# Nanobody design against a DUF1292 domain-containing protein

The target is a DUF1292 domain-containing protein from a Bacillota bacterium, and the sequence used may be just one domain of it.

Target sequence: MGENKTIKIFDENGVEKEVEVIAYFTLAMNNKDYLIYTENKTDANGNVEVYTSEVAHRDDNTTELLGVDDDNVWAEIKKVMIEIAKDGE

Starting nanobody (VHH) sequence: QVQLVESGGGLAKPGGSLRLSCVATGTLYDDNYWGWYRQAPGKDRELVAEIDSDGTTKYADSVKGRFTISRDDAKNAVYLQMSDLKSEDTAVYYCNIIDVSDNGSRLRADKYWGQGTRVTVSS

The two are predicted to dock like this:
């Protein structure tokens, strides 16, 4: 089992959430950071749900999560999701 | 709601062949993974073969060269062609899907299992 890590983020409404980090990585092609995280929501069947974001590091030392709209990044994230689901239940 | 229906199991002789089918009812997304697993009496369920959305396959060492997994996306189906059957292939065979869907930044991996189809290999 890998390292369990949580971080605090702020949603669109400025509400603080604590989320579990599944993966955090920098892509060499664009030198941007990406986060796969979960709010620990699992449905009644044990299915896994995650969120994905680009990580923007702001000048005031805050972190903002942006949408992922690069198809190549999206494809990599989906592969990670399948591996997580295989290892889960 | 996705449901899986396996078929094609039955009784075979050593050296014989069977073709298992698994058909998904309902709607699948584009990114999915299919697997065949088996469970013999008194043993843990084990992976037999898998195929991803790119068509990449992987097999357990015990079945390499004898079993072939394939998929037909138009029919929402996966197949396991079993050849040169041996008594140790006797088990209940289960179909598994991991189907990945997205909605904005949200991803879900939904897992589905079939009820199993019995394969018996005996003289």
């Amino acid at each position: 089992m890998g390292e369990n890590k949580t971080i605090k983020i702020f949603d669109e409404n400025g509400v603080e959430k604590e989320v579990e980090v599944i993966a955090y990585f920098t892509l060499a092609m664009n030198n941007k950071d990406y986060l796969i995280y979960t709010e620990n929501k699992t449905d009644a069947n044990g299915n896994v749900e995650v969120y994905t974001s680009e990580v923007a590091h702001r000048d005031d030392n805050t972190t903002e999560l942006l949408g992922v709209d690069d198809d190549n990044v999206w494809a990599e994230i989906k592969k990670v999701m399948i591996e997580i689901a295989k290892d889960g239940e | 709601q996705v449901q899986l229906v396996e078929s094609g199991g039955g009784l075979a002789k050593p050296g014989g062949s069977l073709r298992l089918s698994c058909v998904a009812t309902g709607t699948l997304y584009d990114d999915n993974y299919w697997g065949w697993y088996r469970q013999a009496p008194g043993k843990d369920r084990e992976l037999v073969a898998e195929i991803d959305s790119d068509g990449t396959t992987k097999y357990a060492d015990s079945v390499k060269g004898r079993f072939t997994i394939s998929r037909d996306d138009a029919k929402n189906a996966v197949y396991l062609q079993m050849s040169d059957l041996k008594s140790e292939d006797t088990a209940v065979y289960y179909c598994n899907i991991i189907d990945v869907s997205d909605n904005g930044s949200r991803l879900r991996a939904d897992k589905y299992w079939g009820q199993g189809t019995r394969v018996t290999v005996s003289s």

The target site spans a helical stretch from Trp74 to Gly88, neighboring Glu89, strand residues Ile36 and Val50 to Thr52, and a loop carrying Asp43 and Asn47 to Glu49. The starting binder reaches it mainly through CDR3, with help from CDR1 and CDR2.

Every structure and binding effect here is computed, not measured. Numbering is sequential along each chain and follows no antibody scheme. All substitutions are in the binder, and each variant is built on and compared with the running best, initially the starting sequence.

## 1. p.Lys111Arg

Binder Lys111, in CDR3, hydrogen-bonds to the backbone of target Ala85 and Gly88 and has a backbone hydrogen bond with target Asn47. The p.Lys111Arg variant shows essentially unchanged predicted binding and is set aside.

Arginine keeps only the Ala85 bond and leans against target Glu89, while binder Ser105 loses its bond to target Thr52. One long, positive side chain can apparently replace another here.

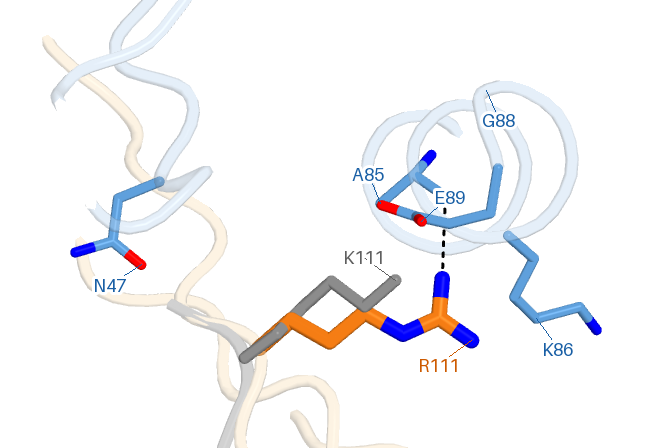
Close-up of p.Lys111Arg, with the old side chain gray, the new one orange, and target Asn47, Ala85, Lys86, Gly88 and Glu89 blue. In every panel, a dashed line is a polar contact in that particular model; only those that persist from model to model count as bonds in the text.

## 2. p.Lys111Tyr

Tyrosine replaces the same lysine, which bonds to target Asn47, Ala85 and Gly88. The complex bearing p.Lys111Tyr is likely looser than with the running best, so lysine stays.

No reliable pose emerges. A rigid ring may fit the end of the target helix less well than a flexible polar chain.

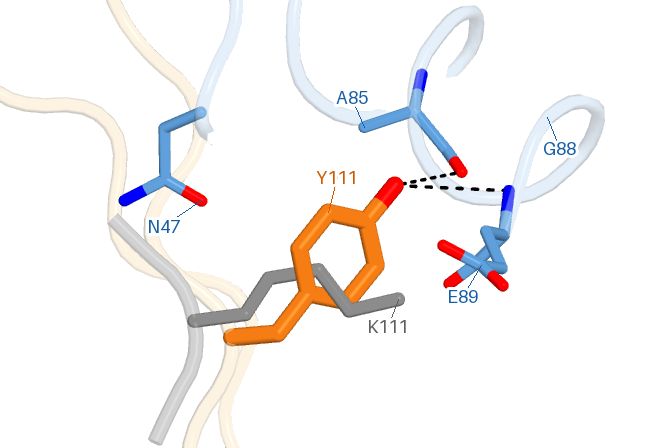
Close-up of p.Lys111Tyr with target Asn47, Ala85, Gly88 and Glu89.

## 3. p.Tyr33Val and p.Asp102Tyr

Binder Tyr33 (CDR1) rests on target Ile82 and Lys86. Binder Asp102 (CDR3) touches and hydrogen-bonds to target Trp74 and forms a salt bridge with Lys78. It seems that this pair is inconsequential for predicted binding, and it is not retained.

Val33 reaches only Ile82, and Tyr102 lies against Trp74 and Lys78 without the polar bonds. Binder Leu107 trades target Lys78 for Ile36 and Met81, so new nonpolar contact may offset the losses.

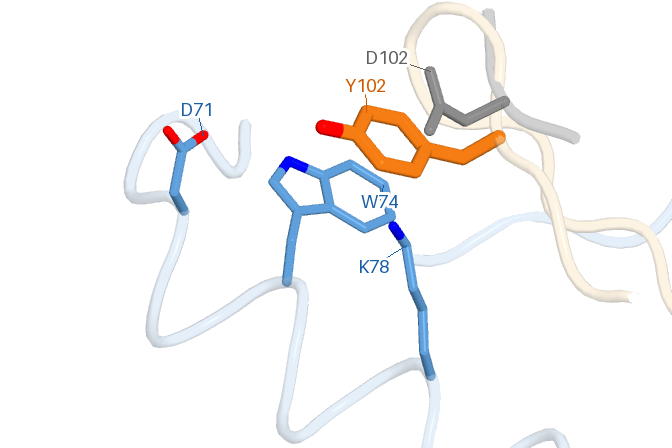
Close-up of p.Asp102Tyr with target Asp71, Trp74 and Lys78.

## 4. p.Ile98Tyr and p.Arg108Tyr

In CDR3, binder Ile98 sits against target Ala85 and Lys86, and binder Arg108 forms salt bridges with target Asp43 and Glu49. The double variant shows poorer predicted binding and is dropped.

Its placement is uncertain. Crowding at the helix or loss of charge beside the acidic loop could each be responsible.

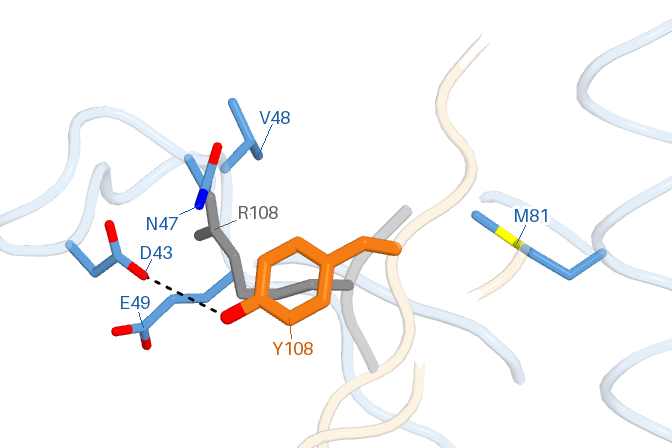
Close-up of p.Arg108Tyr with target Asp43, Asn47, Val48, Glu49 and Met81.

## 5. p.Asp31Val

Binder Asp31 (CDR1) lies against target Lys78 and forms a salt bridge with it. The complex bearing p.Asp31Val is likely tighter, and this variant becomes the running best.

Valine itself makes no consistent contact. Instead, binder Asp30 takes over the Lys78 salt bridge and binder Asn32 meets target Ile82. The benefit may come from CDR1 settling differently against the helix.

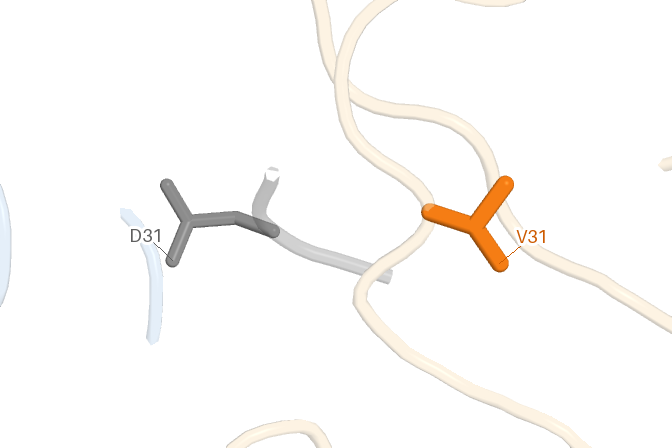
Close-up of p.Asp31Val, with the old binder superimposed on the new pose and no target residue near enough to draw.

## 6. p.Ile98Pro, p.Asp102Glu and p.Ser105Gly

Binder Ile98 now contacts target Ile82, Ala85 and Lys86, while Asp102 meets target Trp74 and Lys78. Binder Ser105 (CDR3) shares a backbone hydrogen bond with target Thr52. It seems that this trio is strongly unfavorable to predicted binding, and it is discarded.

The binder has no dependable pose. Proline removes a backbone hydrogen-bond donor and could distort the base of CDR3, but its effect is not isolated.

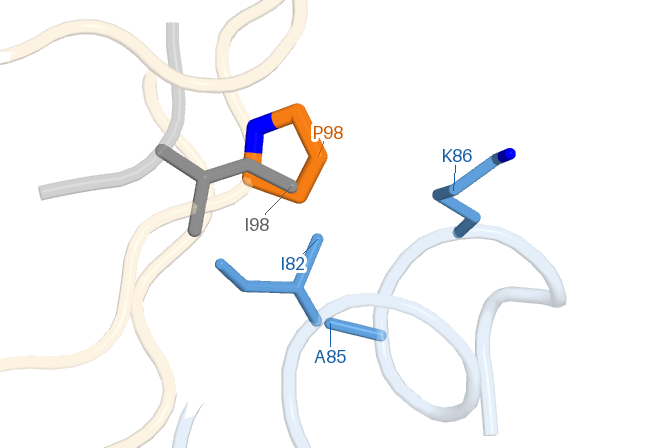
Close-up of p.Ile98Pro with target Ile82, Ala85 and Lys86.

## 7. p.Asn32Phe, p.Ser105Thr and p.Arg108Met

Binder Asn32 touches target Ile82, Ser105 bonds to the backbone of target Thr52, and Arg108 pairs with target Asp43. The triple variant shows much poorer predicted binding and is not kept.

No trustworthy complex is available to explain why. Added bulk at 32, branching at 105 and lost charge at 108 are all candidates.

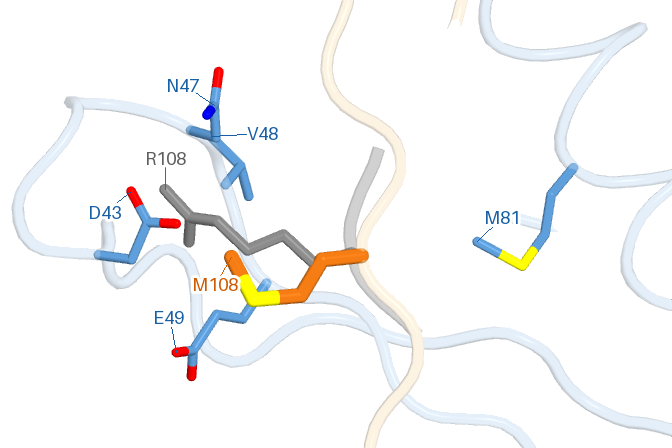
Close-up of p.Arg108Met with target Asp43, Asn47, Val48, Glu49 and Met81.

## 8. p.Arg106Gly, p.Arg108Lys and p.Lys111Arg

Binder Arg106 (CDR3) lies along target Tyr51 and forms a salt bridge with Glu49. Binder Arg108 pairs with target Asp43, and Lys111 engages target Asn47, Ala85 and Glu89. The complex bearing these substitutions is likely no different in strength from the running best, which stands.

Gly106 only grazes the target, Lys108 meets target Val50, and Arg111 shifts to target Lys86. Binder Leu107 exchanges its backbone bond to target Val50 for one to Thr52, and binder Ala109 loses its bond to target Val48. CDR3 seems able to shift along the strand, which may compensate for the missing salt bridges.

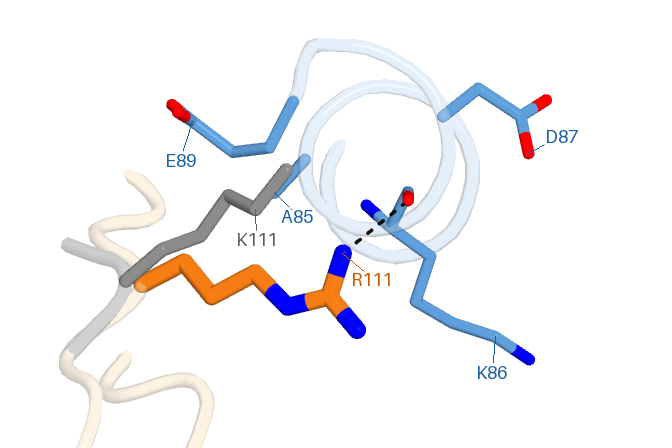
Close-up of p.Lys111Arg with target Ala85, Lys86, Asp87 and Glu89, the old binder superimposed on the new pose.

## 9. p.Ser105Gly

Binder Ser105 pairs backbone to backbone with target Thr52. It seems that p.Ser105Gly alone is inconsequential for predicted binding, and serine stays.

Glycine only brushes the target, while binder Arg106 gains a hydrogen bond to target Tyr51. This suggests that the large loss in variant 6 requires at least one of its other substitutions.

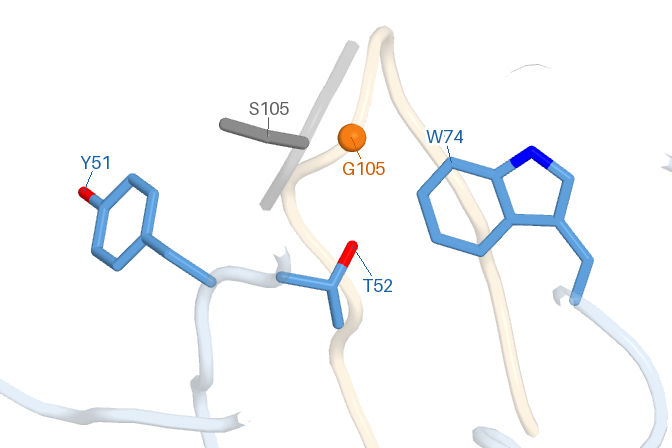
Close-up of p.Ser105Gly with target Tyr51, Thr52 and Trp74.

## 10. p.Asp102Asn and p.Lys111Gln

Binder Asp102 touches target Trp74 and forms a salt bridge with Lys78. Binder Lys111 bonds to target Asn47 and Ala85 and pairs with Glu89. The double variant shows much better predicted binding and becomes the running best.

Asn102 stays against Trp74 and hydrogen-bonds to Lys78, while Gln111 makes little contact. Binder Val100 gains target Met81, and binder Arg106 takes over target Asp43 from Arg108. A neutral residue may sit more comfortably beside the tryptophan, or CDR3 may seat better overall, but neither substitution can be credited alone.

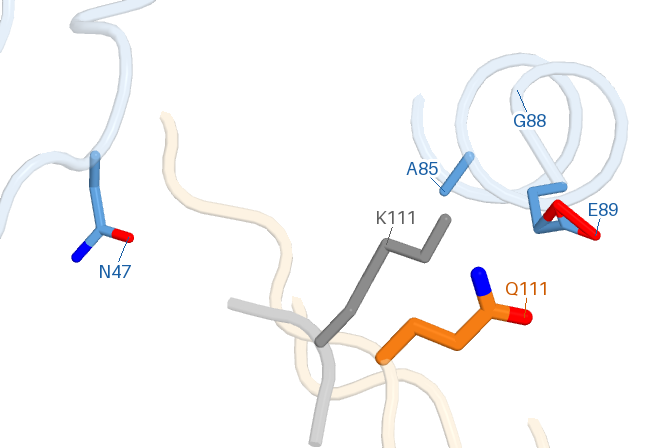
Close-up of p.Lys111Gln with target Asn47, Ala85, Gly88 and Glu89.

## 11. p.Asn32Gln and p.Ile98Gln

Binder Asn32 touches target Ile82, and binder Ile98 covers target Ile82, Ala85 and Lys86. The complex bearing both glutamines is likely looser than with the running best, so neither is kept.

Gln32 adds target Lys78, but Gln98 retains only Ile82, and binder Val100 loses target Met81 and Ile82. A polar residue at 98 plausibly disrupts the nonpolar cluster on the helix, although Gln32 may contribute.

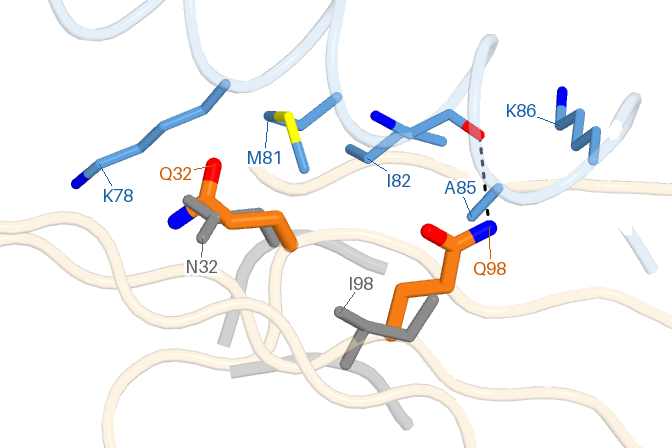
Close-up of p.Ile98Gln and p.Asn32Gln with target Lys78, Met81, Ile82, Ala85 and Lys86.

## 12. p.Asn102His

Binder Asn102 rests on target Trp74 and hydrogen-bonds to Lys78. It seems that p.Asn102His is inconsequential for predicted binding, and the running best stands.

Histidine keeps the Trp74 contact without the hydrogen bond, suggesting that this bond is dispensable.

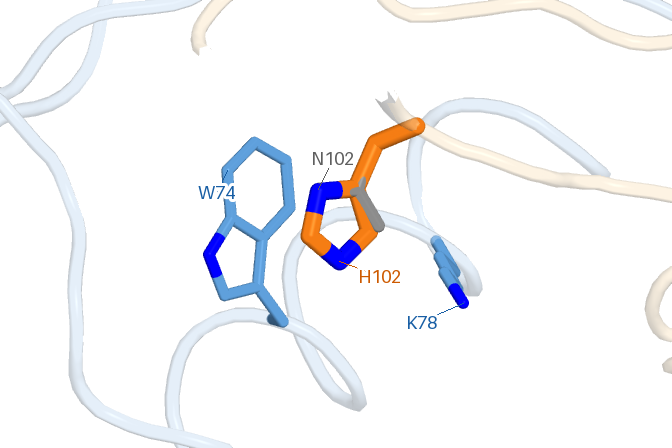
Close-up of p.Asn102His with target Trp74 and Lys78.

## 13. p.Tyr33Glu, p.Asn102His and p.Gln111Lys

Binder Tyr33 lies on target Ile82 and Lys86, Asn102 meets target Trp74 and Lys78, and Gln111 skims target Ala85 and Glu89. The triple variant shows better predicted binding and becomes the running best.

Glu33 keeps Ile82 and forms a salt bridge with Lys86, despite the like charge of nearby target Glu83. His102 contacts Trp74 and hydrogen-bonds to Lys78. Lys111 recovers its Ala85 bond and Glu89 salt bridge, and binder Val31 now reaches target Ala75 and Lys78. Since His102 alone makes little difference, the added charge pairs are a plausible, unseparated source of the gain.

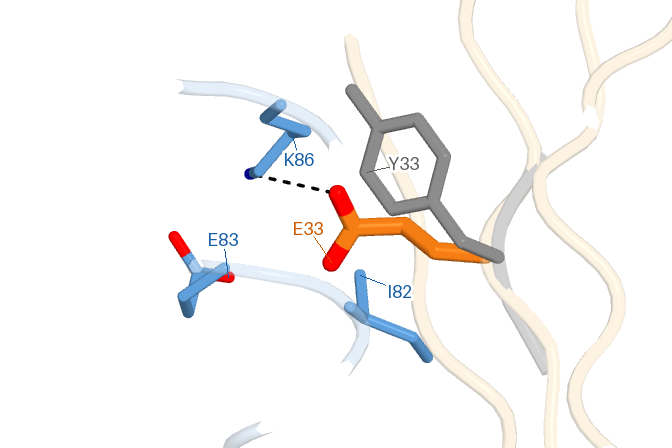
Close-up of p.Tyr33Glu with target Ile82, Glu83 and Lys86.

## 14. p.Asp54Leu and p.Leu107Trp

Binder Asp54 (CDR2) forms a salt bridge with target Lys79, close to Glu76. Binder Leu107 nestles among target Ile36, Thr52, Trp74, Ile77 and Met81 and bonds to the Val50 backbone. The complex bearing both substitutions is likely much looser, and they are dropped.

Leu54 makes no lasting contact. Trp107 keeps the backbone bond but trades Ile36 for target Lys78, while binder Val31 loses its helix contacts. Tryptophan may be too large to seat deeply, though the lost salt bridge could also matter.

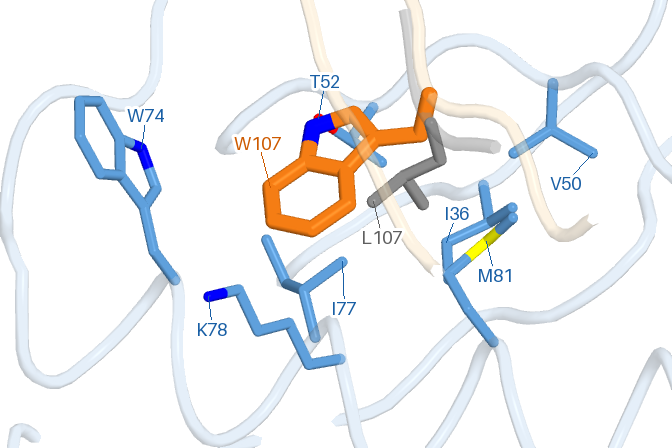
Close-up of p.Leu107Trp with target Ile36, Val50, Thr52, Trp74, Ile77, Lys78 and Met81.

## 15. p.His102Arg

Binder His102 lies against target Trp74 and hydrogen-bonds to Lys78. It seems that p.His102Arg is unfavorable to predicted binding, so histidine stays.

Arginine keeps Trp74 and gains a salt bridge with target Asp71, but binder Leu107 loses target Ile36, Thr52 and Ile77. The new charge pair may pull CDR3 out of its seat, and Lys78 may repel the arginine.

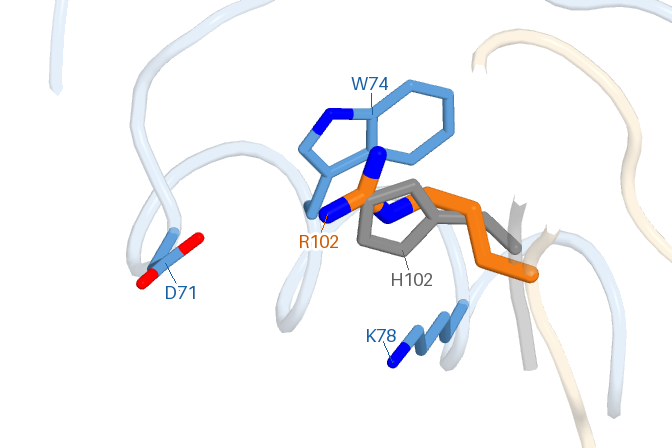
Close-up of p.His102Arg with target Asp71, Trp74 and Lys78.

## 16. p.Leu107Arg

Binder Leu107 occupies the pocket lined by target Ile36, Thr52, Trp74, Ile77 and Met81. The p.Leu107Arg variant shows much poorer predicted binding and is discarded.

It cannot be placed with confidence. The likely cause is a long, charged side chain in a largely nonpolar pocket.

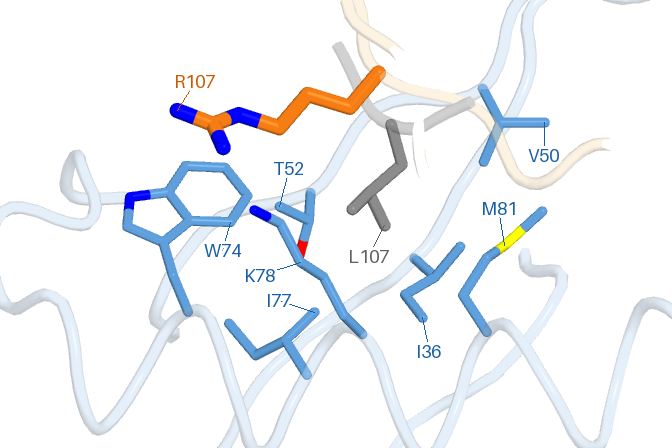
Close-up of p.Leu107Arg, superimposed on the earlier design's pose, with target Ile36, Val50, Thr52, Trp74, Ile77, Lys78 and Met81.

## 17. p.Val31Arg, p.Glu33Tyr and p.His102Thr

Binder Val31 touches target Ala75 and Lys78, Glu33 meets target Ile82 and pairs with Lys86, and His102 engages target Trp74 and Lys78. The complex bearing these substitutions is likely looser than with the running best, which is retained.

Arg31 finds no stable partner, Tyr33 touches Ile82 and Lys86 without a salt bridge, and Thr102 keeps only Trp74. Making CDR1 more positive probably suits this lysine-rich helix poorly, though Thr102 may share responsibility.

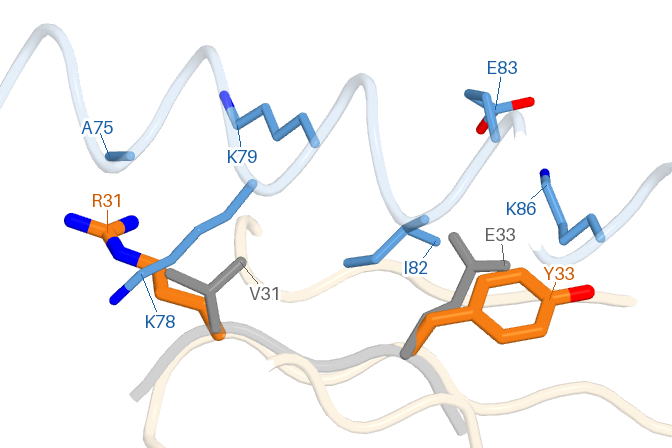
Close-up of p.Glu33Tyr and p.Val31Arg with target Ala75, Lys78, Lys79, Ile82, Glu83 and Lys86.

## 18. p.Asn32Gly

Binder Asn32 now has only marginal contact with target Ile82. It seems that p.Asn32Gly is unfavorable to predicted binding, so asparagine stays.

Glycine has similarly little contact, but binder Val31 loses target Ala75 and Lys78, and binder Val100 loses target Met81. Asparagine may help hold the binder's loops in shape.

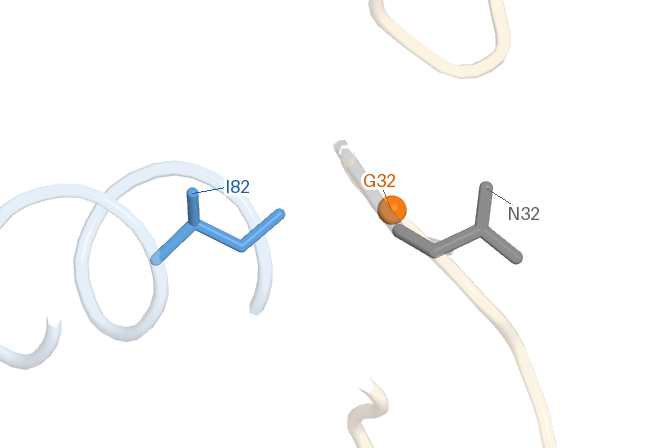
Close-up of p.Asn32Gly with target Ile82.

## What this target wants from a binder

The overall best is variant 13, which differs from the start by p.Asp31Val, p.Tyr33Glu and p.Asp102His. Its predicted binding is much better than the start's, and its modelled interface is moderately confident.

Final sequence: QVQLVESGGGLAKPGGSLRLSCVATGTLYDVNEWGWYRQAPGKDRELVAEIDSDGTTKYADSVKGRFTISRDDAKNAVYLQMSDLKSEDTAVYYCNIIDVSHNGSRLRADKYWGQGTRVTVSS

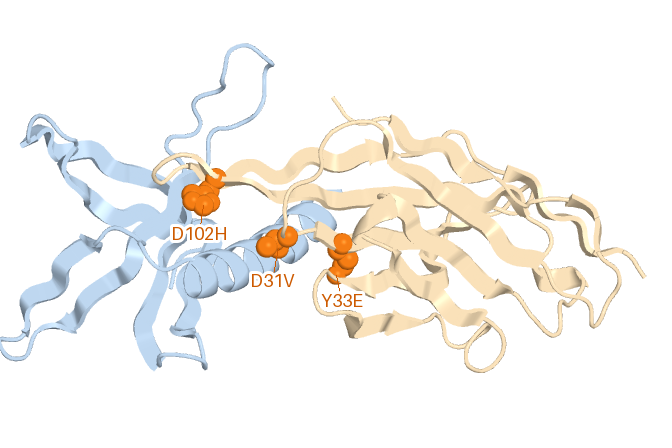
The whole final complex, with the target pale blue, the binder pale orange and side chains that differ from the start as orange spheres.

The predictions favor a CDR3 that runs along the target strand and seats Leu107 in the nonpolar pocket between strand and helix. Binder Ile98, Val100 and Ala109 extend that nonpolar contact across target Met81, Ile82 and Ala85. At binder position 102, neutral asparagine or histidine suits target Trp74 and Lys78.

Around this core, the favored design matches charges. Binder Glu33 and Glu50 face target Lys86, Asp54 faces target Lys79, Arg106 faces target Asp43 and Glu49, and Lys111 faces target Glu89. Not every salt bridge is needed: valine is favored over aspartate at 31, and flexible polar residues, charged or not, are tolerated at 111.

The predictions argue against arginine at 102 or 107, tyrosine at 111 and glycine at 32. With less certainty, because these come only in combinations, they also disfavor tryptophan at 107, replacing Ile98, removing the positive charge at 108 and making CDR1 more positive.